Engineer: The target is an ArsR family DNA-binding transcriptional regulator from Micrococcales: MIWSQSGKTREIDLQVRTLAHPGRSELRLDAVLSALSDPVRRQIVSQLADVPGEQACSAFQLPVSKSTSTHHFRVLREAGVIEQHYRGTAILNSLRAADLEAQFPGLLRAVLQAAIKEASATATAARPQAGQLNAEV

The starting nanobody, numbered sequentially rather than by an antibody scheme: QVQLAETGGGLVQPGGARTLSCAASESIPGLVAMGWYRQAPGKPRELVAEIFRPSVERYGDSLKGRFTISRDNAANTVNLQMNNLAPEDTALYYCNAETLEDDEYVDYWGQGTQVTVSS

This is the structural model for those sequences.
Amino acid sequence: MIWSQSGKTREIDLQVRTLAHPGRSELRLDAVLSALSDPVRRQIVSQLADVPGEQACSAFQLPVSKSTSTHHFRVLREAGVIEQHYRGTAILNSLRAADLEAQFPGLLRAVLQAAIKEASATATAARPQAGQLNAEV
Amino acid sequence: QVQLAETGGGLVQPGGARTLSCAASESIPGLVAMGWYRQAPGKPRELVAEIFRPSVERYGDSLKGRFTISRDNAANTVNLQMNNLAPEDTALYYCNAETLEDDEYVDYWGQGTQVTVSS
Repeated sequence: MIWSQSGKTREIDLQVRTLAHPGRSELRLDAVLSALSDPVRRQIVSQLADVPGEQACSAFQLPVSKSTSTHHFRVLREAGVIEQHYRGTAILNSLRAADLEAQFPGLLRAVLQAAIKEASATATAARPQAGQLNAEV
Repeated sequence: QVQLAETGGGLVQPGGARTLSCAASESIPGLVAMGWYRQAPGKPRELVAEIFRPSVERYGDSLKGRFTISRDNAANTVNLQMNNLAPEDTALYYCNAETLEDDEYVDYWGQGTQVTVSS
């Protein structure tokens, strides 16, 4: 039985829909490294690392189109870096940090630590230089 | 300057449990990681557990899942629940906080708290 626009049919359909994820033992290093090699995907992962719990895709302000954002989330999910599931019409994201640490000890930490420093250096370089006076002859 | 205060050490019997607590003296701007290391006499210091960013937990290899770290962000506190303690867990346990300050990583260390498991 299909209810058009009742919300009940949509809710039931979304509750039974699942998204494919590799299991912990199926995580592959090359897939994880490839997923983390992109700056936008590192931005997604860093934001998930900063707040415990789940975040909807709409909680991310990414410097790319919506369709490109969707691709980035899919790459992270299929590599096993994040977990996604439906909550109503929203997709909630969380970091699979425990799975990554179990299979690749220290990898996620090292990547995120480097990303923090990279972001800090970029912010410092963009700041106007105070007190620079070029009094040349 | 940030100061770290450890509590909860002492003497415990084998198979026993302990909770160590570490409180920061003030809010830690630029906090990257907070956690616990330990050093037994004549051995190198080793990671026990850390929370890197609020969502990433890491544990030392030798703990066999007996220890759990948790963080109370409102109190700038990390707790280490230690279960099924054995004599080999006897060590000085240090709280550590790693920060990013002026584009450099800086480590803060507590004075350490002794945990002694009777043999």

Where do they meet?

Analyst: On a mostly helical patch. CDR2 lies against target L48 to P52 and reaches target E101. Binder E50 and E98 form salt bridges with target R109, while binder V32, F52, L100 and Y105 cover the helix running from there to target K117. Every structure and binding outcome here is computed, and none is measured.

Engineer: Before I order E50Y/P54Y/S55W, does it hurt binding?

Analyst: Yes, predicted binding suffers badly, and no reliable pose emerges. E50 gives up the charge that pairs with target R109, and tryptophan may not fit where little S55 hydrogen-bonds to the target backbone.

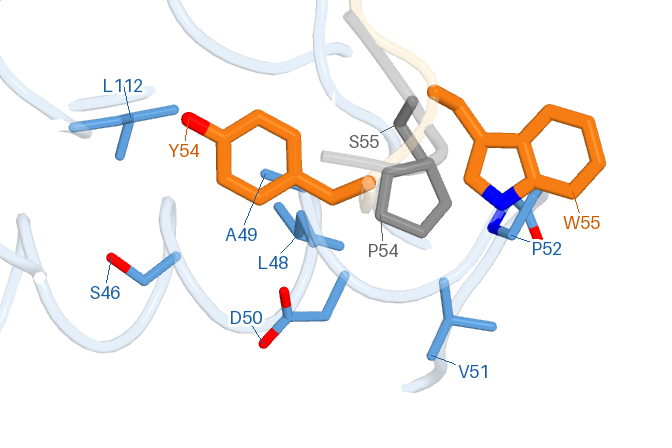
S55W and P54Y overlaid on the earlier pose near target L48 to P52, with old side chains gray, new ones orange and target residues blue. The close-ups each come from a single predicted structure, whose polar contacts are dashed; some don't hold up in repeat predictions, and the text doesn't count them.

Engineer: Does E50W/F52Q weaken or strengthen the association?

Analyst: It weakens it greatly in the prediction, leaving the pose uncertain. Both original residues touch target R109, and F52 also covers target L112 and Q113. Losing either the acid or the ring could be responsible.

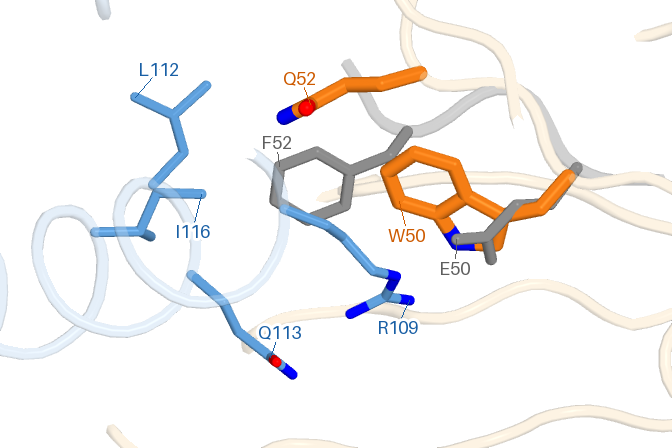
F52Q and E50W overlaid on the earlier pose beside target R109, L112 and Q113.

Engineer: What is the expected affinity change for E50T/D103Y?

Analyst: A large decrease, with no dependable pose. D103's hydrogen bond to target S120 may matter, but all three variants so far remove E50, which casts suspicion on its lost salt bridge.

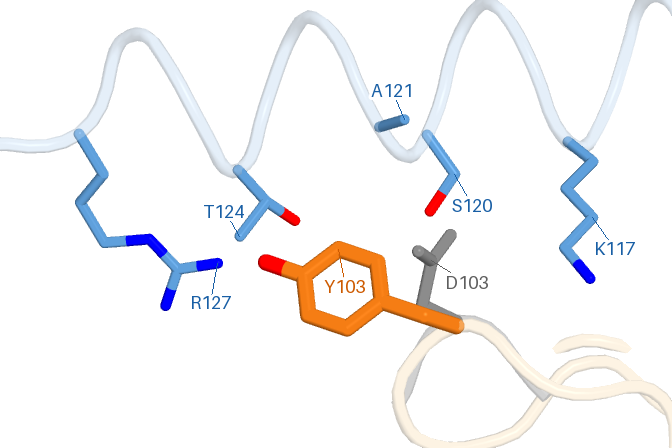
D103Y overlaid on the earlier pose near target K117, S120 and T124.

Engineer: What happens to binding with R58F?

Analyst: It is predicted to improve. R58 pairs with target E101 but sits near the positive target R109. Phenylalanine rests against both and adds target L108. Less repulsion and more nonpolar contact plausibly outweigh the lost salt bridge and the hydrogen bonds lost elsewhere. This becomes the best design so far.

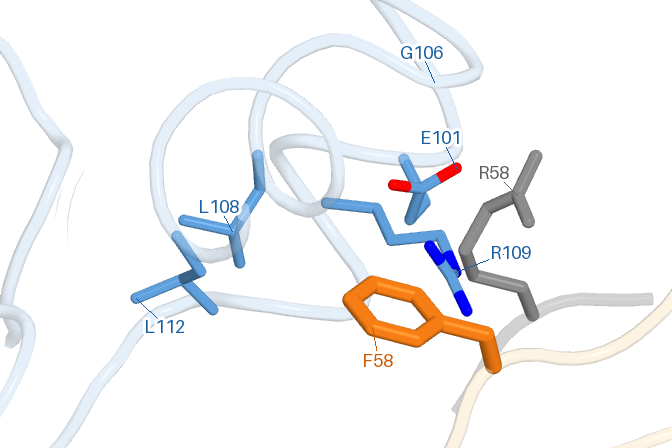
R58F among target E101, L108 and R109.

Engineer: Would adding F52L/F58Y/E98T hurt?

Analyst: Yes, modelled binding suffers severely, and the pose is unresolved. The step shrinks one ring, adds a hydroxyl to another and removes the acid linking to target R109 and Q113. Their effects can't be separated.

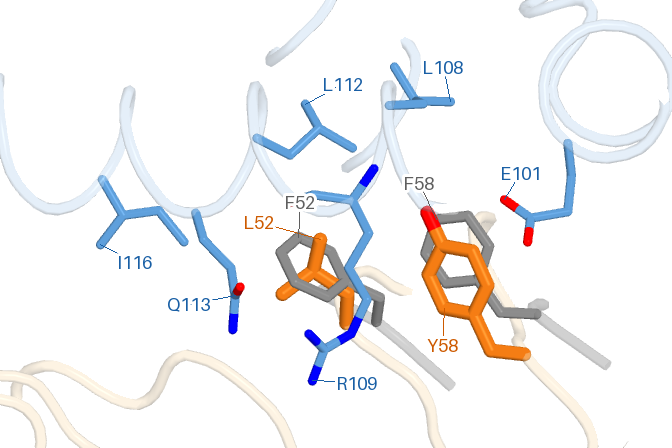
F52L and F58Y near target E101, R109 and L112.

Engineer: Does S55N/L100Y/Y105R weaken or strengthen binding?

Analyst: It sharply weakens predicted binding. N55 still hydrogen-bonds to the target backbone, and Y100 still touches target I116. R105, however, loses tyrosine's contacts with target Q113 and K117 and brings positive charge near target R109, making it a likely suspect.

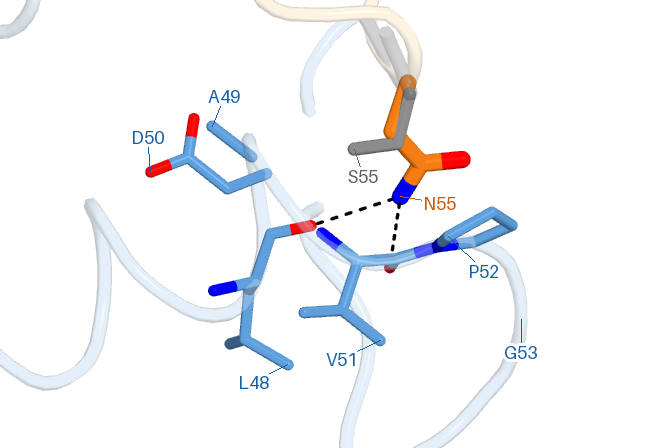
S55N beside target L48 to G53.

Engineer: How should affinity move with L100G?

Analyst: A large decrease is expected, with no trustworthy pose. This isolates L100, which leans on target I116. Glycine removes that hydrophobic contact and may also loosen CDR3.

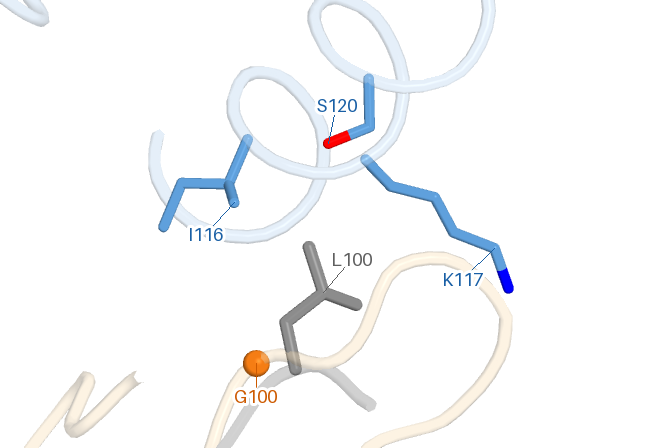
L100G near target I116, K117 and S120.

Engineer: What happens when the binder carries A33S/F52L/D103E?

Analyst: Predicted binding deteriorates greatly. S33 loses only a glancing contact with target R109. E103 keeps a backbone hydrogen bond to target K117 but stops packing there. L52 retains target R109 and L112 but misses Q113 and I116, suggesting that phenylalanine's reach matters.

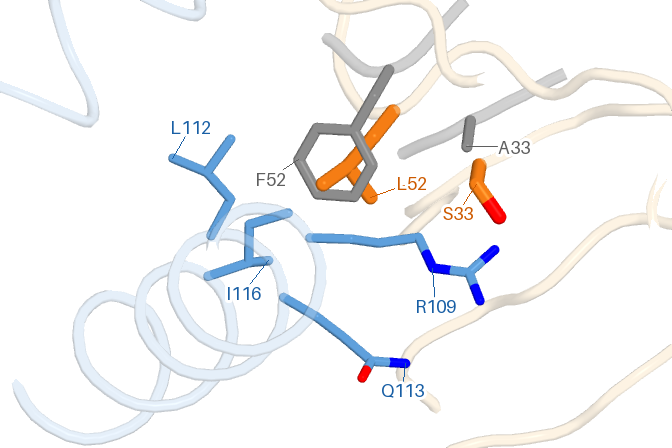
F52L and A33S beside target R109, L112, Q113 and I116.

Engineer: Before R53Y/D103T goes on the order sheet, does it hurt?

Analyst: Yes, computed binding suffers. R53 pairs with target D50 and touches target I116, whereas Y53 finds no stable contact. T103 only grazes target K117, and binder S55 loses some hydrogen bonding to the target backbone.

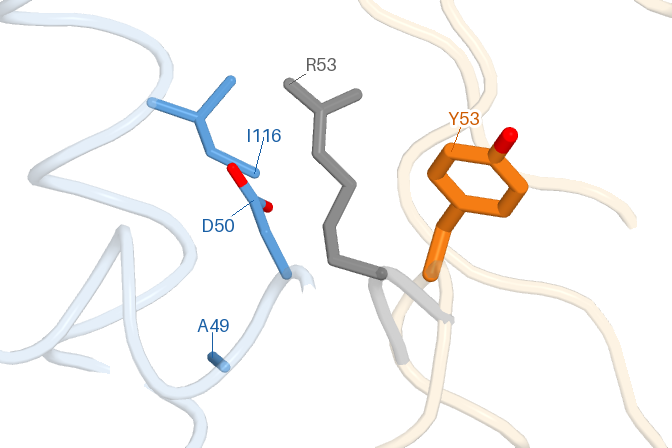
R53Y near target A49, D50 and I116.

Engineer: Is the association weaker or stronger with R53S/D102G?

Analyst: Weaker, by prediction. S53 replaces the salt bridge to target D50 with hydrogen bonds and loses target I116. Binder position 102 has no lasting contact either way, though glycine could make its loop floppier.

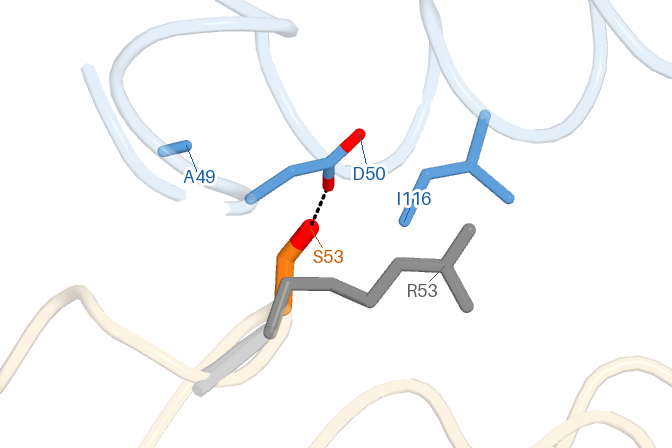
R53S beside target A49, D50 and I116.

Engineer: What affinity change is expected for R53F/P54R/D103Y?

Analyst: None to speak of. F53 spreads over target A49, L112 and I116, R54 takes over the salt bridge to target D50, and Y103 reaches target T124. Binder E50, F52 and F58 each lose some packing, perhaps cancelling the gains. These changes aren't kept.

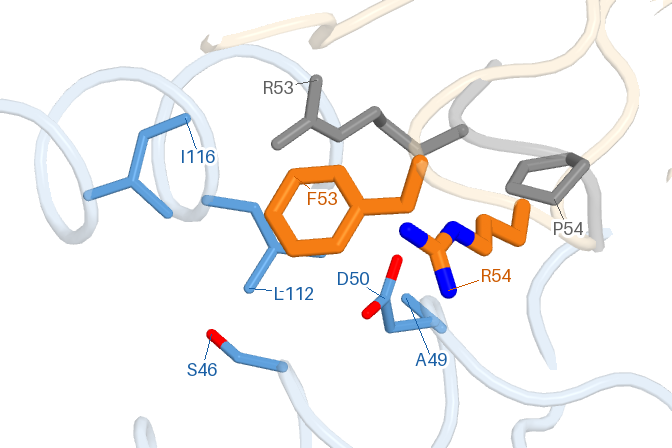
R53F and P54R near target A49, D50, L112 and I116.

Engineer: What does R53W/P54F/E98N do to binding?

Analyst: It deteriorates steeply in the prediction, with no settled pose. The side chains bridging to target D50 and R109 from binder 53 and 98 both lose their charge, and the adjacent rings may crowd CDR2.

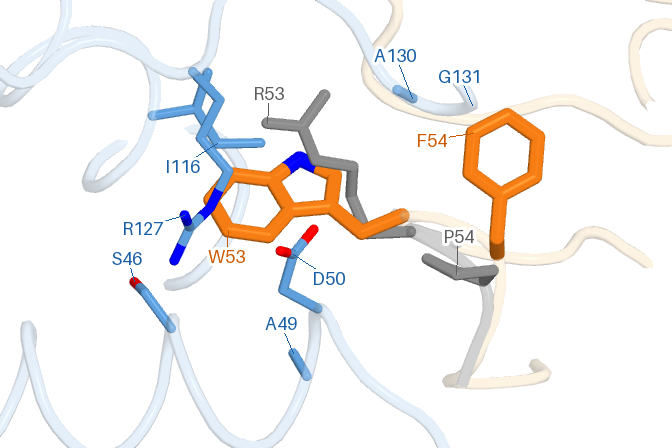
R53W and P54F overlaid on the earlier pose near target A49, D50 and I116.

Engineer: If I order R53L/S55P/F58Y, do I lose binding?

Analyst: Yes, a heavy loss is predicted, and the binder can't be placed reliably. Leucine cannot pair with target D50, and proline, lacking a backbone NH, may disrupt the bond S55 makes to target A49. F58Y could contribute too.

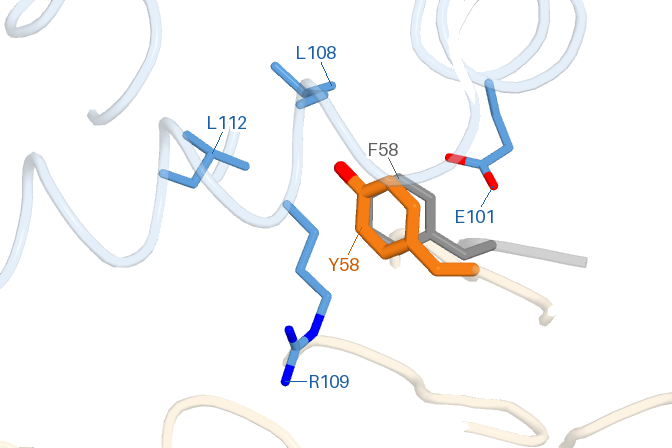
F58Y among target E101, L108, R109 and L112.

Engineer: Does V32I/P54R weaken or strengthen the association?

Analyst: It strengthens the modelled association, and the pose shifts. I32 touches target I116 as valine does. R54 stays against target D50 and adds a backbone hydrogen bond to target A49, plausibly because replacing proline frees an NH. Neither change is isolated, and both join R58F in the best design so far.

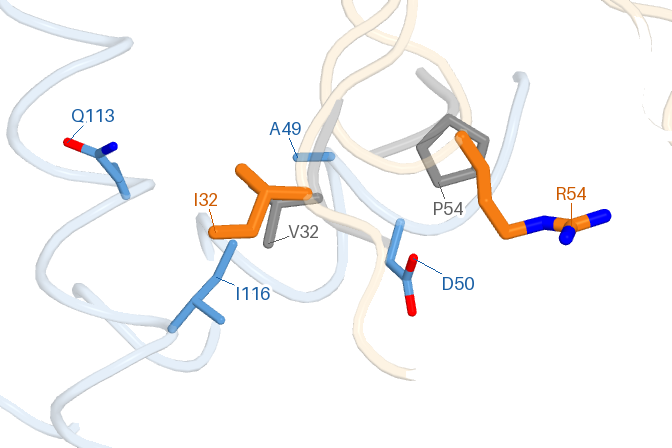
P54R and V32I near target A49, D50 and I116, with the old binder overlaid on the new pose.

Engineer: What is the expected effect of S55V/E98R/D102L on affinity?

Analyst: A decrease. R98 still hydrogen-bonds to target Q113, but faces target R109 with a like charge instead of a salt bridge. V55 keeps the backbone pairing with target A49 but lacks serine's hydrogen-bonding hydroxyl. Either could hurt, while L102 makes no steady contact.

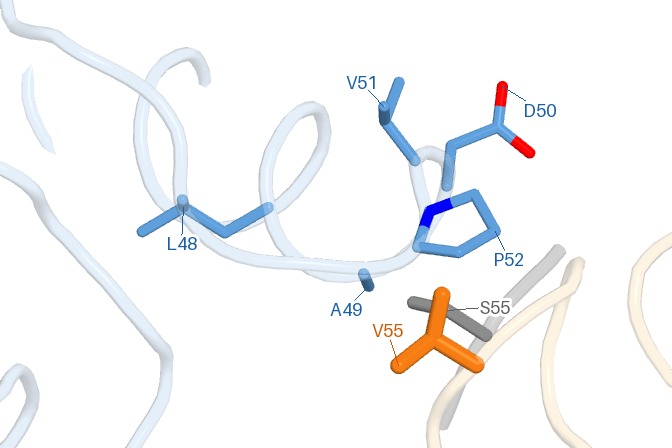
S55V beside target L48 to P52.

Engineer: What happens to binding with R53S/Y105F/V106R?

Analyst: It is predicted to improve, and all three changes are kept. The pose shifts. S53 hydrogen-bonds to target D50, whose salt bridge now comes from binder R54, which may explain why R53S fares differently here. F105 loses a hydrogen bond but still covers target Q113 and K117, and R106 has no stable contact. The contacts don't clearly explain the gain.

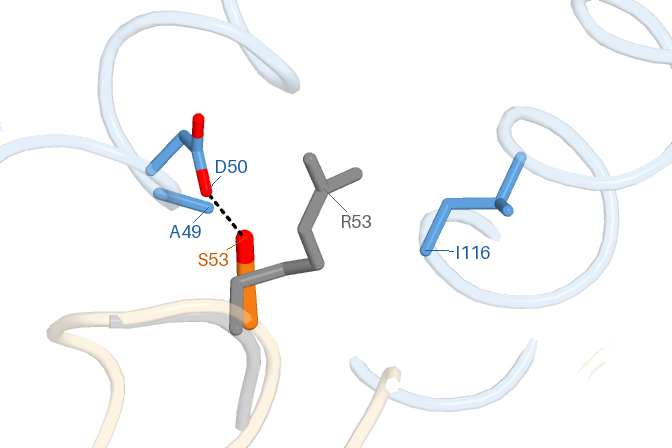
R53S with target A49, D50 and I116.

Engineer: Before I order F52Y/R54K/F58K, does it hurt?

Analyst: Yes, predicted binding suffers greatly. Y52 loses target Q113 and I116, and K54 loses both the backbone bond to target A49 and the salt bridge to target D50. K58 pairs with target E101 but no longer touches target R109.

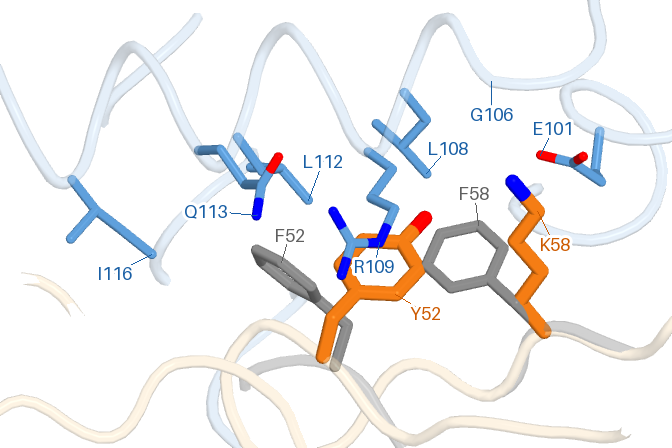
F52Y and F58K near target E101, R109, L112 and Q113.

Engineer: Which design comes out best overall?

Analyst: V32I/R53S/P54R/R58F/Y105F/V106R, predicted to bind far better than the start, with a confidently modelled interface: QVQLAETGGGLVQPGGARTLSCAASESIPGLIAMGWYRQAPGKPRELVAEIFSRSVEFYGDSLKGRFTISRDNAANTVNLQMNNLAPEDTALYYCNAETLEDDEFRDYWGQGTQVTVSS

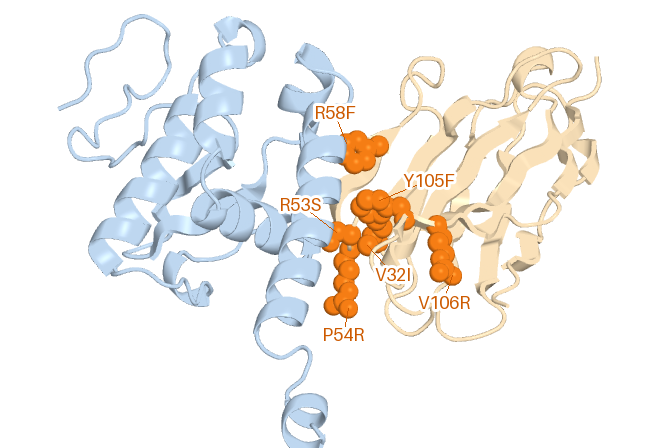
The final complex, with the target pale blue, the binder pale orange and side chains that differ from the start as orange spheres.

Engineer: So what does this target want from a binder?

Analyst: The predictions favor acids at binder 50 and 98 around target R109, with phenylalanines at binder 52 and 58 alongside. They favor nonpolar cover for target Q113, I116 and K117 from binder I32, L100 and F105. At target A49 and D50, they favor binder S53, R54 and S55, which supply hydrogen bonds and a salt bridge.

They argue against removing those acids, adding positive charge near target R109, stripping binder L100, replacing binder F52, or putting bulk or proline at binder 55. Only R58F and L100G appear as lone changes, so the rest is inferred from combinations.